Student: The target is the mycobacterial epoxide hydrolase EphG: MAELTETSPETPETTEAIRAVEAFLNALQNEDFDTVDAALGDDLVYENVGFSRIRGGRRTATLLRRMQGRVGFEVKIHRIGADGAAVLTERTDALIIGPLRVQFWVCGVFEVDDGRITLWRDYFDVYDMFKGLLRGLVALVVPSLKATL

The starting minibinder is: MSEEEREVVVYLYDEDGNPVKVRIKRRIDPEDRNYIIEIYGPKPSYRWVFDEDGRYIGAERLD

Predicted starting complex, target first:
Amino acid sequence: MAELTETSPETPETTEAIRAVEAFLNALQNEDFDTVDAALGDDLVYENVGFSRIRGGRRTATLLRRMQGRVGFEVKIHRIGADGAAVLTERTDALIIGPLRVQFWVCGVFEVDDGRITLWRDYFDVYDMFKGLLRGLVALVVPSLKATL
Amino acid sequence: MSEEEREVVVYLYDEDGNPVKVRIKRRIDPEDRNYIIEIYGPKPSYRWVFDEDGRYIGAERLD
Repeated sequence: MAELTETSPETPETTEAIRAVEAFLNALQNEDFDTVDAALGDDLVYENVGFSRIRGGRRTATLLRRMQGRVGFEVKIHRIGADGAAVLTERTDALIIGPLRVQFWVCGVFEVDDGRITLWRDYFDVYDMFKGLLRGLVALVVPSLKATL
Repeated sequence: MSEEEREVVVYLYDEDGNPVKVRIKRRIDPEDRNYIIEIYGPKPSYRWVFDEDGRYIGAERLD
């Protein structure tokens, strides 16, 4: 029988896992790809809604680095928690392409092993992303509608 | 008094390209005002619980 407690036992593992995920997301936002490379495990599985799974931390980091200068990333973490090595994040992400800003809700699950991320799985509502895209397009001509974090 | 409950269905793809259905539910429990996120699929499924200030309380494996 699994039951919730008021506070999960803190362990070095859960604290380290949360810190690793926070550091990774912050590094993406700041385009600190050396930290991104260090944060992703060689055995990483990256899953995202609507895209094929990508395996390998180095391959994933290379792809993300290629987006530098083309697609910006900003994130606000609303909630973060860990159960053992698994980490849940509830976030609002923004993708920035030139003047276009697309902002949408994301729920991400990570797994962390030995300080490195081995699973990165982002879920988002396609309807919410579509509304974010429409808002971003309208904001190109009505700047007061531009979303912020 | 029910807080707004939201459910989203999304699809991930396994190694063979087959869709895996995922349901994500989020709600506020009206009794304790905890914020609950439940993710069903792929396994393991979890219920994640946060208090009304956004602090993590705990998680429960559902399967």

Where do they meet?

Tutor: The binder's strands lie against a target sheet and its adjoining loops. On the target, Val49, Leu88, Trp105, Tyr123 and the Gly81–Ala82 patch offer packing surfaces, among charged residues such as Arg53, Arg55, Glu90 and Arg121. Each effect reflects how a computer model rates the interface, so structures and outcomes alike are computed, not measured.

Student: Taking the starting binder as the current lead, what do p.Leu12Gln and p.Tyr35Glu do?

Tutor: Computed binding goes down, and the design has no reliable pose. Leu12, in strand 1, rests on target Val49, Arg121 and Tyr123, while Tyr35, in strand 3, lies against target Arg79 and hydrogen-bonds to Glu90. Polar replacements probably weaken this packing, though either could be responsible.

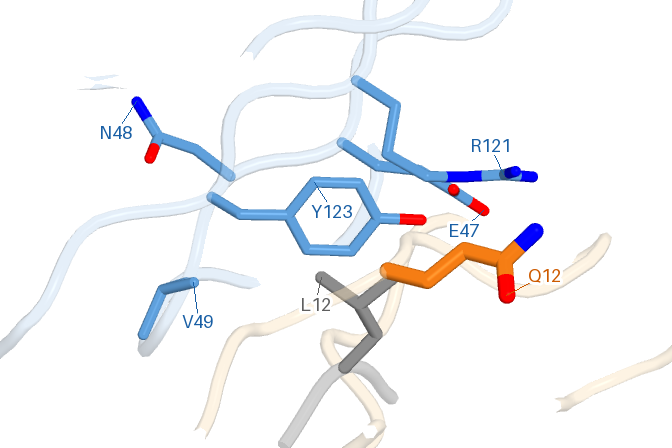
The p.Leu12Gln variant is laid onto the earlier pose near target Val49, Arg121 and Tyr123, with the old side chain gray, the new one orange and target residues blue. The close-ups each come from a single predicted structure, whose polar contacts are dashed; a bond that most other predictions lack is treated as absent in the text.

Student: What about p.Glu15Ile with p.Pro42Ala, both in loops?

Tutor: The pair comes out behind in the prediction, again without a trustworthy pose. Isoleucine cannot form Glu15's salt bridges with target Arg53 and Arg55, and alanine replaces a proline touching target Arg121. Their effects can't be separated.

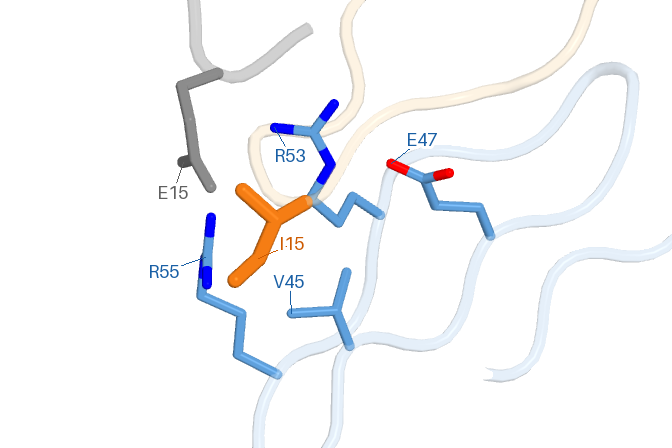
The p.Glu15Ile variant is overlaid on the earlier pose beside target Arg53 and Arg55.

Student: And p.Trp48Phe with p.Tyr56Phe?

Tutor: Computed binding goes up sharply, making this the current lead. In strand 4, Trp48 spans target Gly81, Ala82, Asp83, Ala86 and Leu88. Phe48 keeps Gly81 and Leu88, and binder Tyr46 now reaches Ala86. Loop residue 56 still covers target Gly81 and Ala82 but loses its hydrogen bond to the Ala82 backbone. Plain phenyl rings may fit this patch better, though neither mutation is isolated.

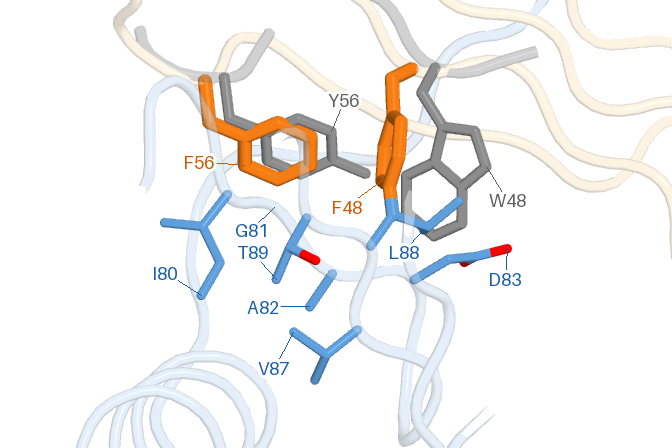
Mutations p.Trp48Phe and p.Tyr56Phe appear with target Gly81, Ala82, Asp83 and Leu88.

Student: How does p.Glu15Phe fare?

Tutor: It underperforms badly in silico. The ring lies against target Phe51, Ser52 and Arg53, but the salt bridges to Arg53 and Arg55 disappear. Packing apparently cannot replace a negative charge here.

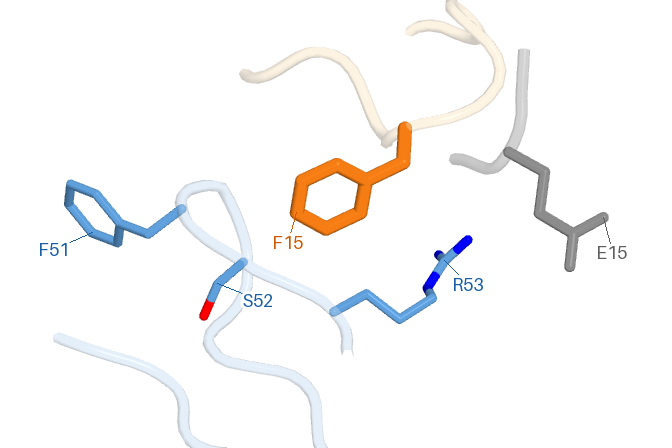
Target Phe51, Ser52 and Arg53 accompany p.Glu15Phe, with the old binder laid onto the new pose.

Student: What happens with p.Tyr13Gln and p.Glu15Asp?

Tutor: This design comes out ahead in the prediction and becomes the current lead. Tyr13, in strand 1, only grazes target Arg53. Gln13 contacts target Phe51, hydrogen-bonds to Ser52 and makes a backbone hydrogen bond to Arg53. The shorter Asp15 keeps both salt bridges. Polar groups seem to suit this loop, but the credit belongs to the pair.

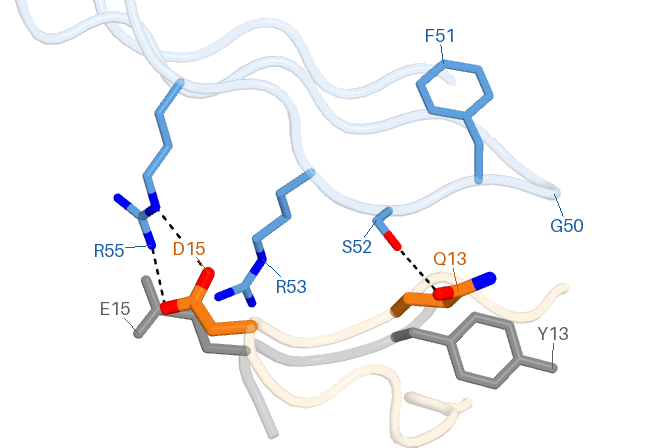
Mutations p.Tyr13Gln and p.Glu15Asp are shown with target Phe51, Ser52, Arg53 and Arg55.

Student: And p.Pro42Asp with p.Phe56Val?

Tutor: Computed binding drops steeply. Pro42 has no stable contact in the current lead. Asp42 gains a salt bridge to target Arg121 and a hydrogen bond to Tyr123, but sits near the like charge of Glu47. Phe56 covers target Pro9, Gly81 and Ala82, whereas valine misses Ala82. Repulsion, lost packing or both could be at work.

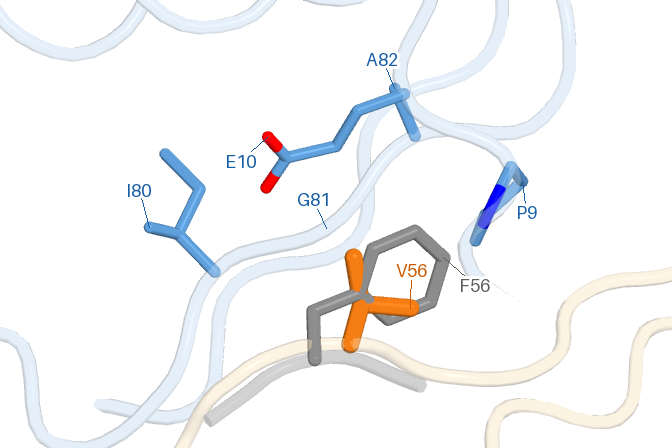
Target Pro9, Gly81 and Ala82 are drawn around p.Phe56Val.

Student: What of p.Arg26Asn with p.Phe56Tyr?

Tutor: They come out far behind in the prediction. Arg26, in strand 2, forms a salt bridge with target Glu90 and leans on Trp105, while asparagine merely brushes Glu90. Tyr56 keeps the ring contacts and regains the hydrogen bond to target Ala82. Losing arginine is a plausible cause, but the added hydroxyl may also cost something.

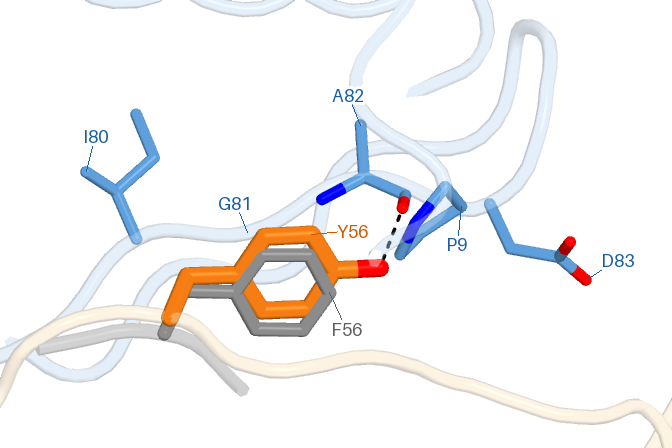
Mutation p.Phe56Tyr appears beside target Pro9, Gly81 and Ala82.

Student: What does p.Val8Trp do in strand 1?

Tutor: It underperforms in silico. Tryptophan keeps valine's contact with target Asp125 and adds Trp105, and binder Arg6 gains a salt bridge to Asp125. However, binder Arg26 loses Trp105, so the bulky ring may displace a useful neighbour.

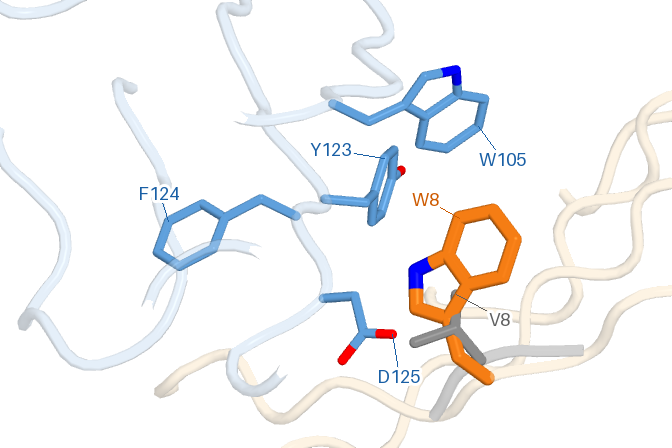
Mutation p.Val8Trp is shown with target Trp105 and Asp125.

Student: And p.Val22Tyr in strand 2?

Tutor: It outperforms the current lead in silico and takes its place. Valine touches only target Tyr123. Tyrosine keeps that contact and reaches Arg121, both packing against it and hydrogen-bonding to it. That combination seems to outweigh binder Val10 losing target Val49.

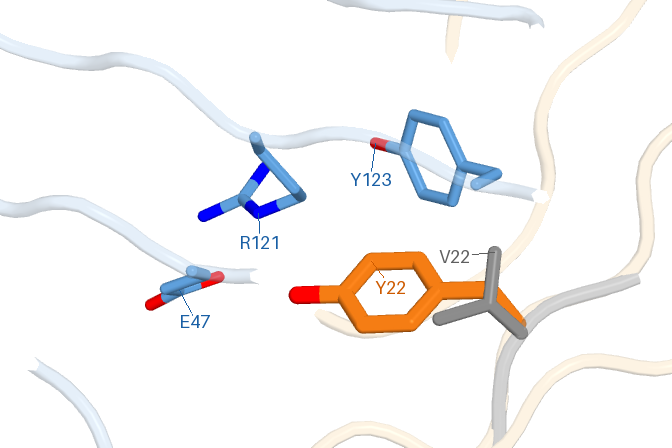
Target Glu47, Arg121 and Tyr123 surround p.Val22Tyr.

Student: What about p.Arg61Gln in strand 5?

Tutor: Computed binding is essentially unchanged, so the current lead keeps Arg61. Its salt bridge with target Asp83 dwindles to a glancing contact with glutamine, suggesting that this charge pair contributes little.

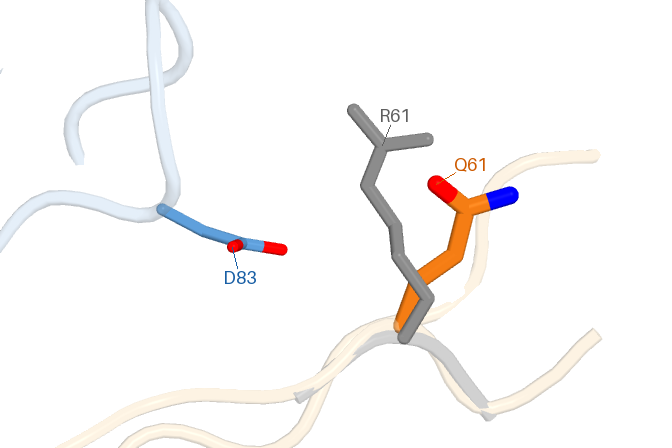
Mutation p.Arg61Gln appears next to target Asp83.

Student: How does p.Phe56Met do?

Tutor: It falls well behind in the prediction. Methionine retains target Gly81 and Ala82 and makes a backbone hydrogen bond to Ser8, but loses Pro9. Binder Phe48 also comes away from target Gly81, Ala82 and Asp83. A rigid ring at 56 may help seat its neighbour in a way that a flexible chain cannot.

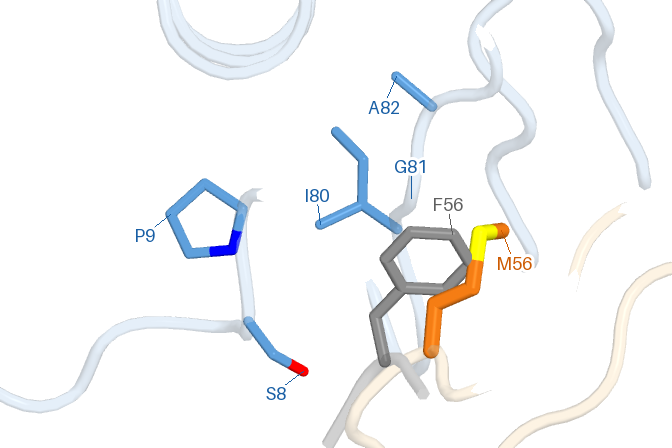
Mutation p.Phe56Met is drawn with target Ser8, Pro9, Gly81 and Ala82.

Student: And p.Tyr22Met?

Tutor: Computed binding goes down a long way. Like the earlier valine, methionine touches target Tyr123 without engaging Arg121, and binder Leu12 loses Tyr123 too. Hydrophobicity alone appears insufficient at 22.

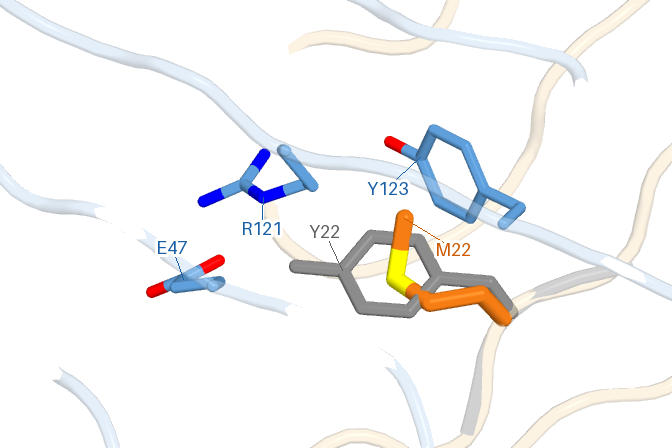
Mutation p.Tyr22Met is shown among target Glu47, Arg121 and Tyr123.

Student: What comes of p.Gln13Glu with p.Tyr35Leu?

Tutor: The design underperforms heavily in silico. Glu13 makes no lasting contact, giving up target Phe51 and Ser52. Leu35 still touches target Arg79 but loses the packing and hydrogen bond with Glu90, and binder Arg26 ends up near the like-charged Arg79. Either mutation could account for the drop.

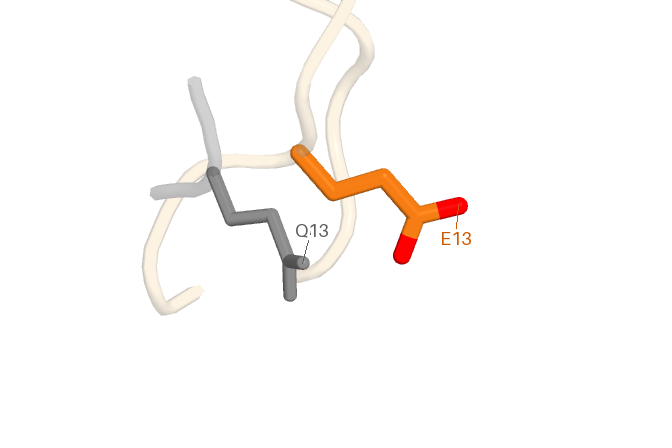
For p.Gln13Glu, the old binder is laid onto the new pose, with no target residue close enough to draw.

Student: And p.Val10Ile with p.Arg26Ala?

Tutor: Computed binding falls sharply, and the pose shifts. In strand 1, Ile10 loses valine's contact with target Tyr123. Ala26 gives up target Glu90 and Trp105, only skimming Val141, and binder Leu12 and Gln13 lose contacts as well. Arg26 may anchor the pose, but it is never changed alone.

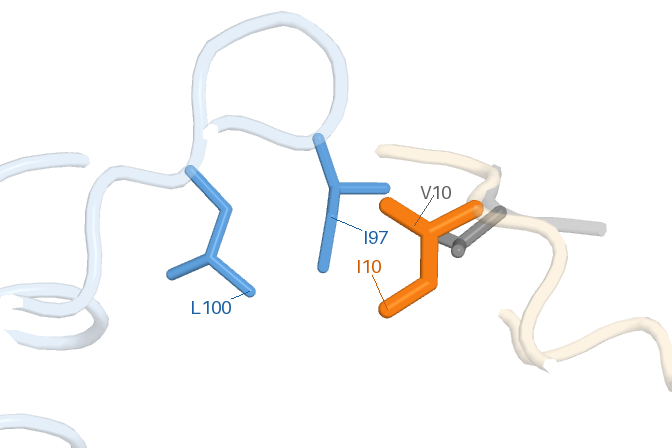
Mutation p.Val10Ile is shown near target Ile97 and Leu100, with the old binder laid onto the new pose.

Student: What about p.Tyr22Lys with p.Tyr46Ser?

Tutor: They come out far behind in the prediction, with no dependable pose. Lysine would bring a positive charge toward target Arg121, where Tyr22 hydrogen-bonds, and serine removes the strand 4 ring resting on target Ala86. Both are possible causes.

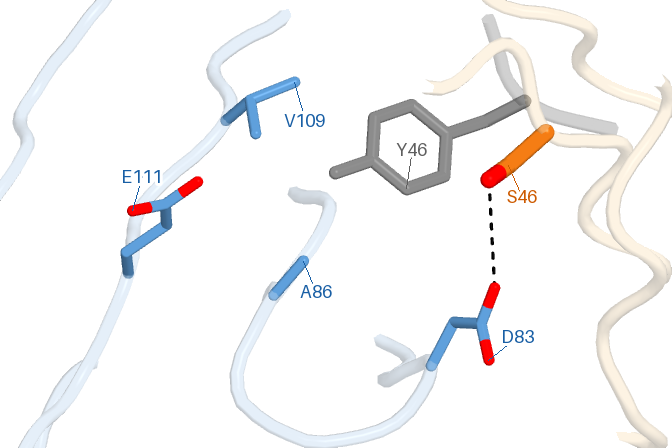
Mutation p.Tyr46Ser is drawn with target Asp83, Ala86, Val109 and Glu111.

Student: What does p.Asp14Glu do in strand 1?

Tutor: Computed binding goes down markedly. Asp14 scarcely meets target Ser52 and Arg53, whereas glutamate forms a salt bridge with Arg53. Yet binder Gln13 loses its hydrogen bond to target Ser52, Leu12 its packing on Tyr123, and Tyr22 its packing on Arg121. The new bridge may pull the strand out of position.

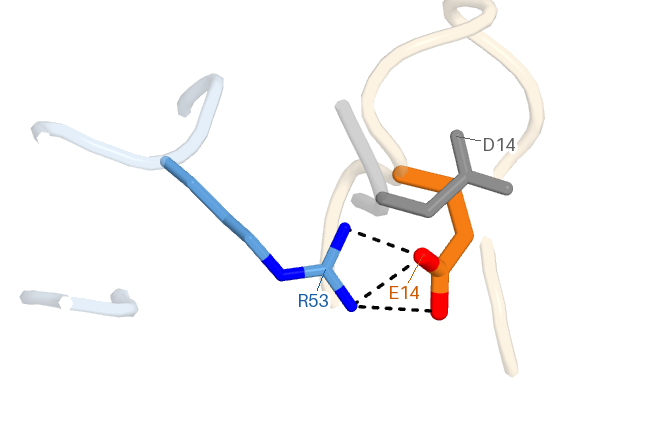
Mutation p.Asp14Glu appears beside target Arg53.

Student: And p.Val10Trp?

Tutor: It comes out behind in the prediction. Tryptophan trades target Tyr123 for Val49, Gly50, Phe51 and Val126, while binder Leu12 gains target Gly50 but loses Asn48, Arg121 and Tyr123. As at position 8, added bulk seems to unseat a neighbour.

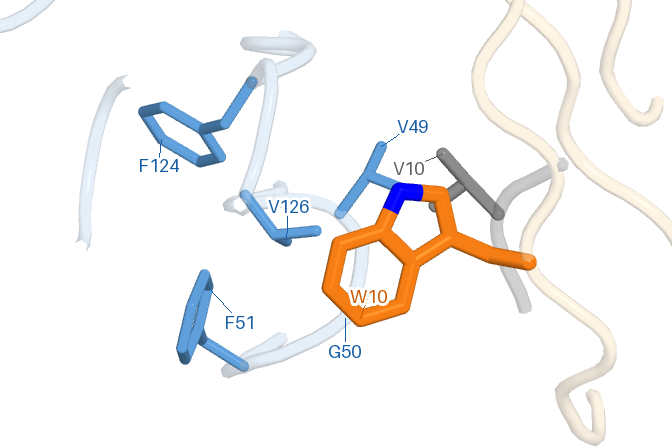
Target Val49, Gly50, Phe51 and Val126 accompany p.Val10Trp, with the old binder laid onto the new pose.

Student: How does p.Leu12Glu fare?

Tutor: It underperforms by a wide margin in silico. Leucine nestles among target Asn48, Val49, Arg121 and Tyr123, but glutamate touches only Gly50. The pose moves, and binder Val10 and Gln13 lose contacts. Despite the nearby arginine, this spot seems to need a nonpolar side chain.

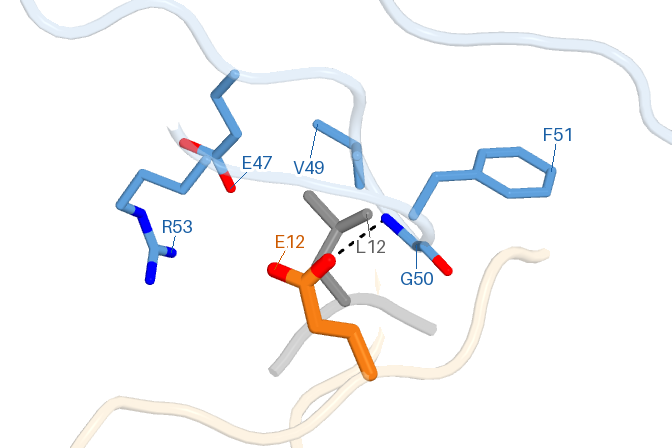
Mutation p.Leu12Glu is shown near target Val49, Gly50 and Phe51, with the old binder laid onto the new pose.

Student: Which design is best overall?

Tutor: The one carrying p.Tyr13Gln, p.Glu15Asp, p.Val22Tyr, p.Trp48Phe and p.Tyr56Phe. It comes out far ahead of the start in the prediction, with a confidently modelled interface. Its sequence is: MSEEEREVVVYLQDDDGNPVKYRIKRRIDPEDRNYIIEIYGPKPSYRFVFDEDGRFIGAERLD

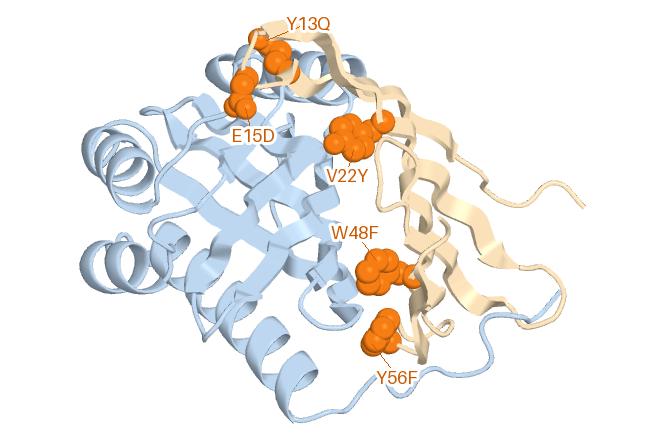
The final complex shows the target in pale blue, the binder in pale orange and side chains that differ from the start as orange spheres.

Student: So what does this target want from a binder?

Tutor: The predictions favor nonpolar Leu12 against target Val49 and Tyr123, with Tyr22 supplying a ring and a hydrogen bond at target Arg121. They favor phenylalanines at binder positions 48 and 56 over target Gly81 and Ala82, and Gln13 with an acidic residue at 15 along the target's Ser52–Arg55 loop. Binder Arg26 and Tyr35 at target Glu90 look worth keeping, though that evidence comes only from paired mutations. Binder Ile37, Ile39 and Phe50 pack against target Leu88 but are never varied, and Arg61 seems dispensable.

On the binder, the predictions argue against tryptophan at 8 or 10, polar residues at 12, glutamate at 14, hydrophobic residues at 15, and methionine at 22 or 56. Be wary of any new contact, even a salt bridge, that costs neighbouring residues their hold on the target.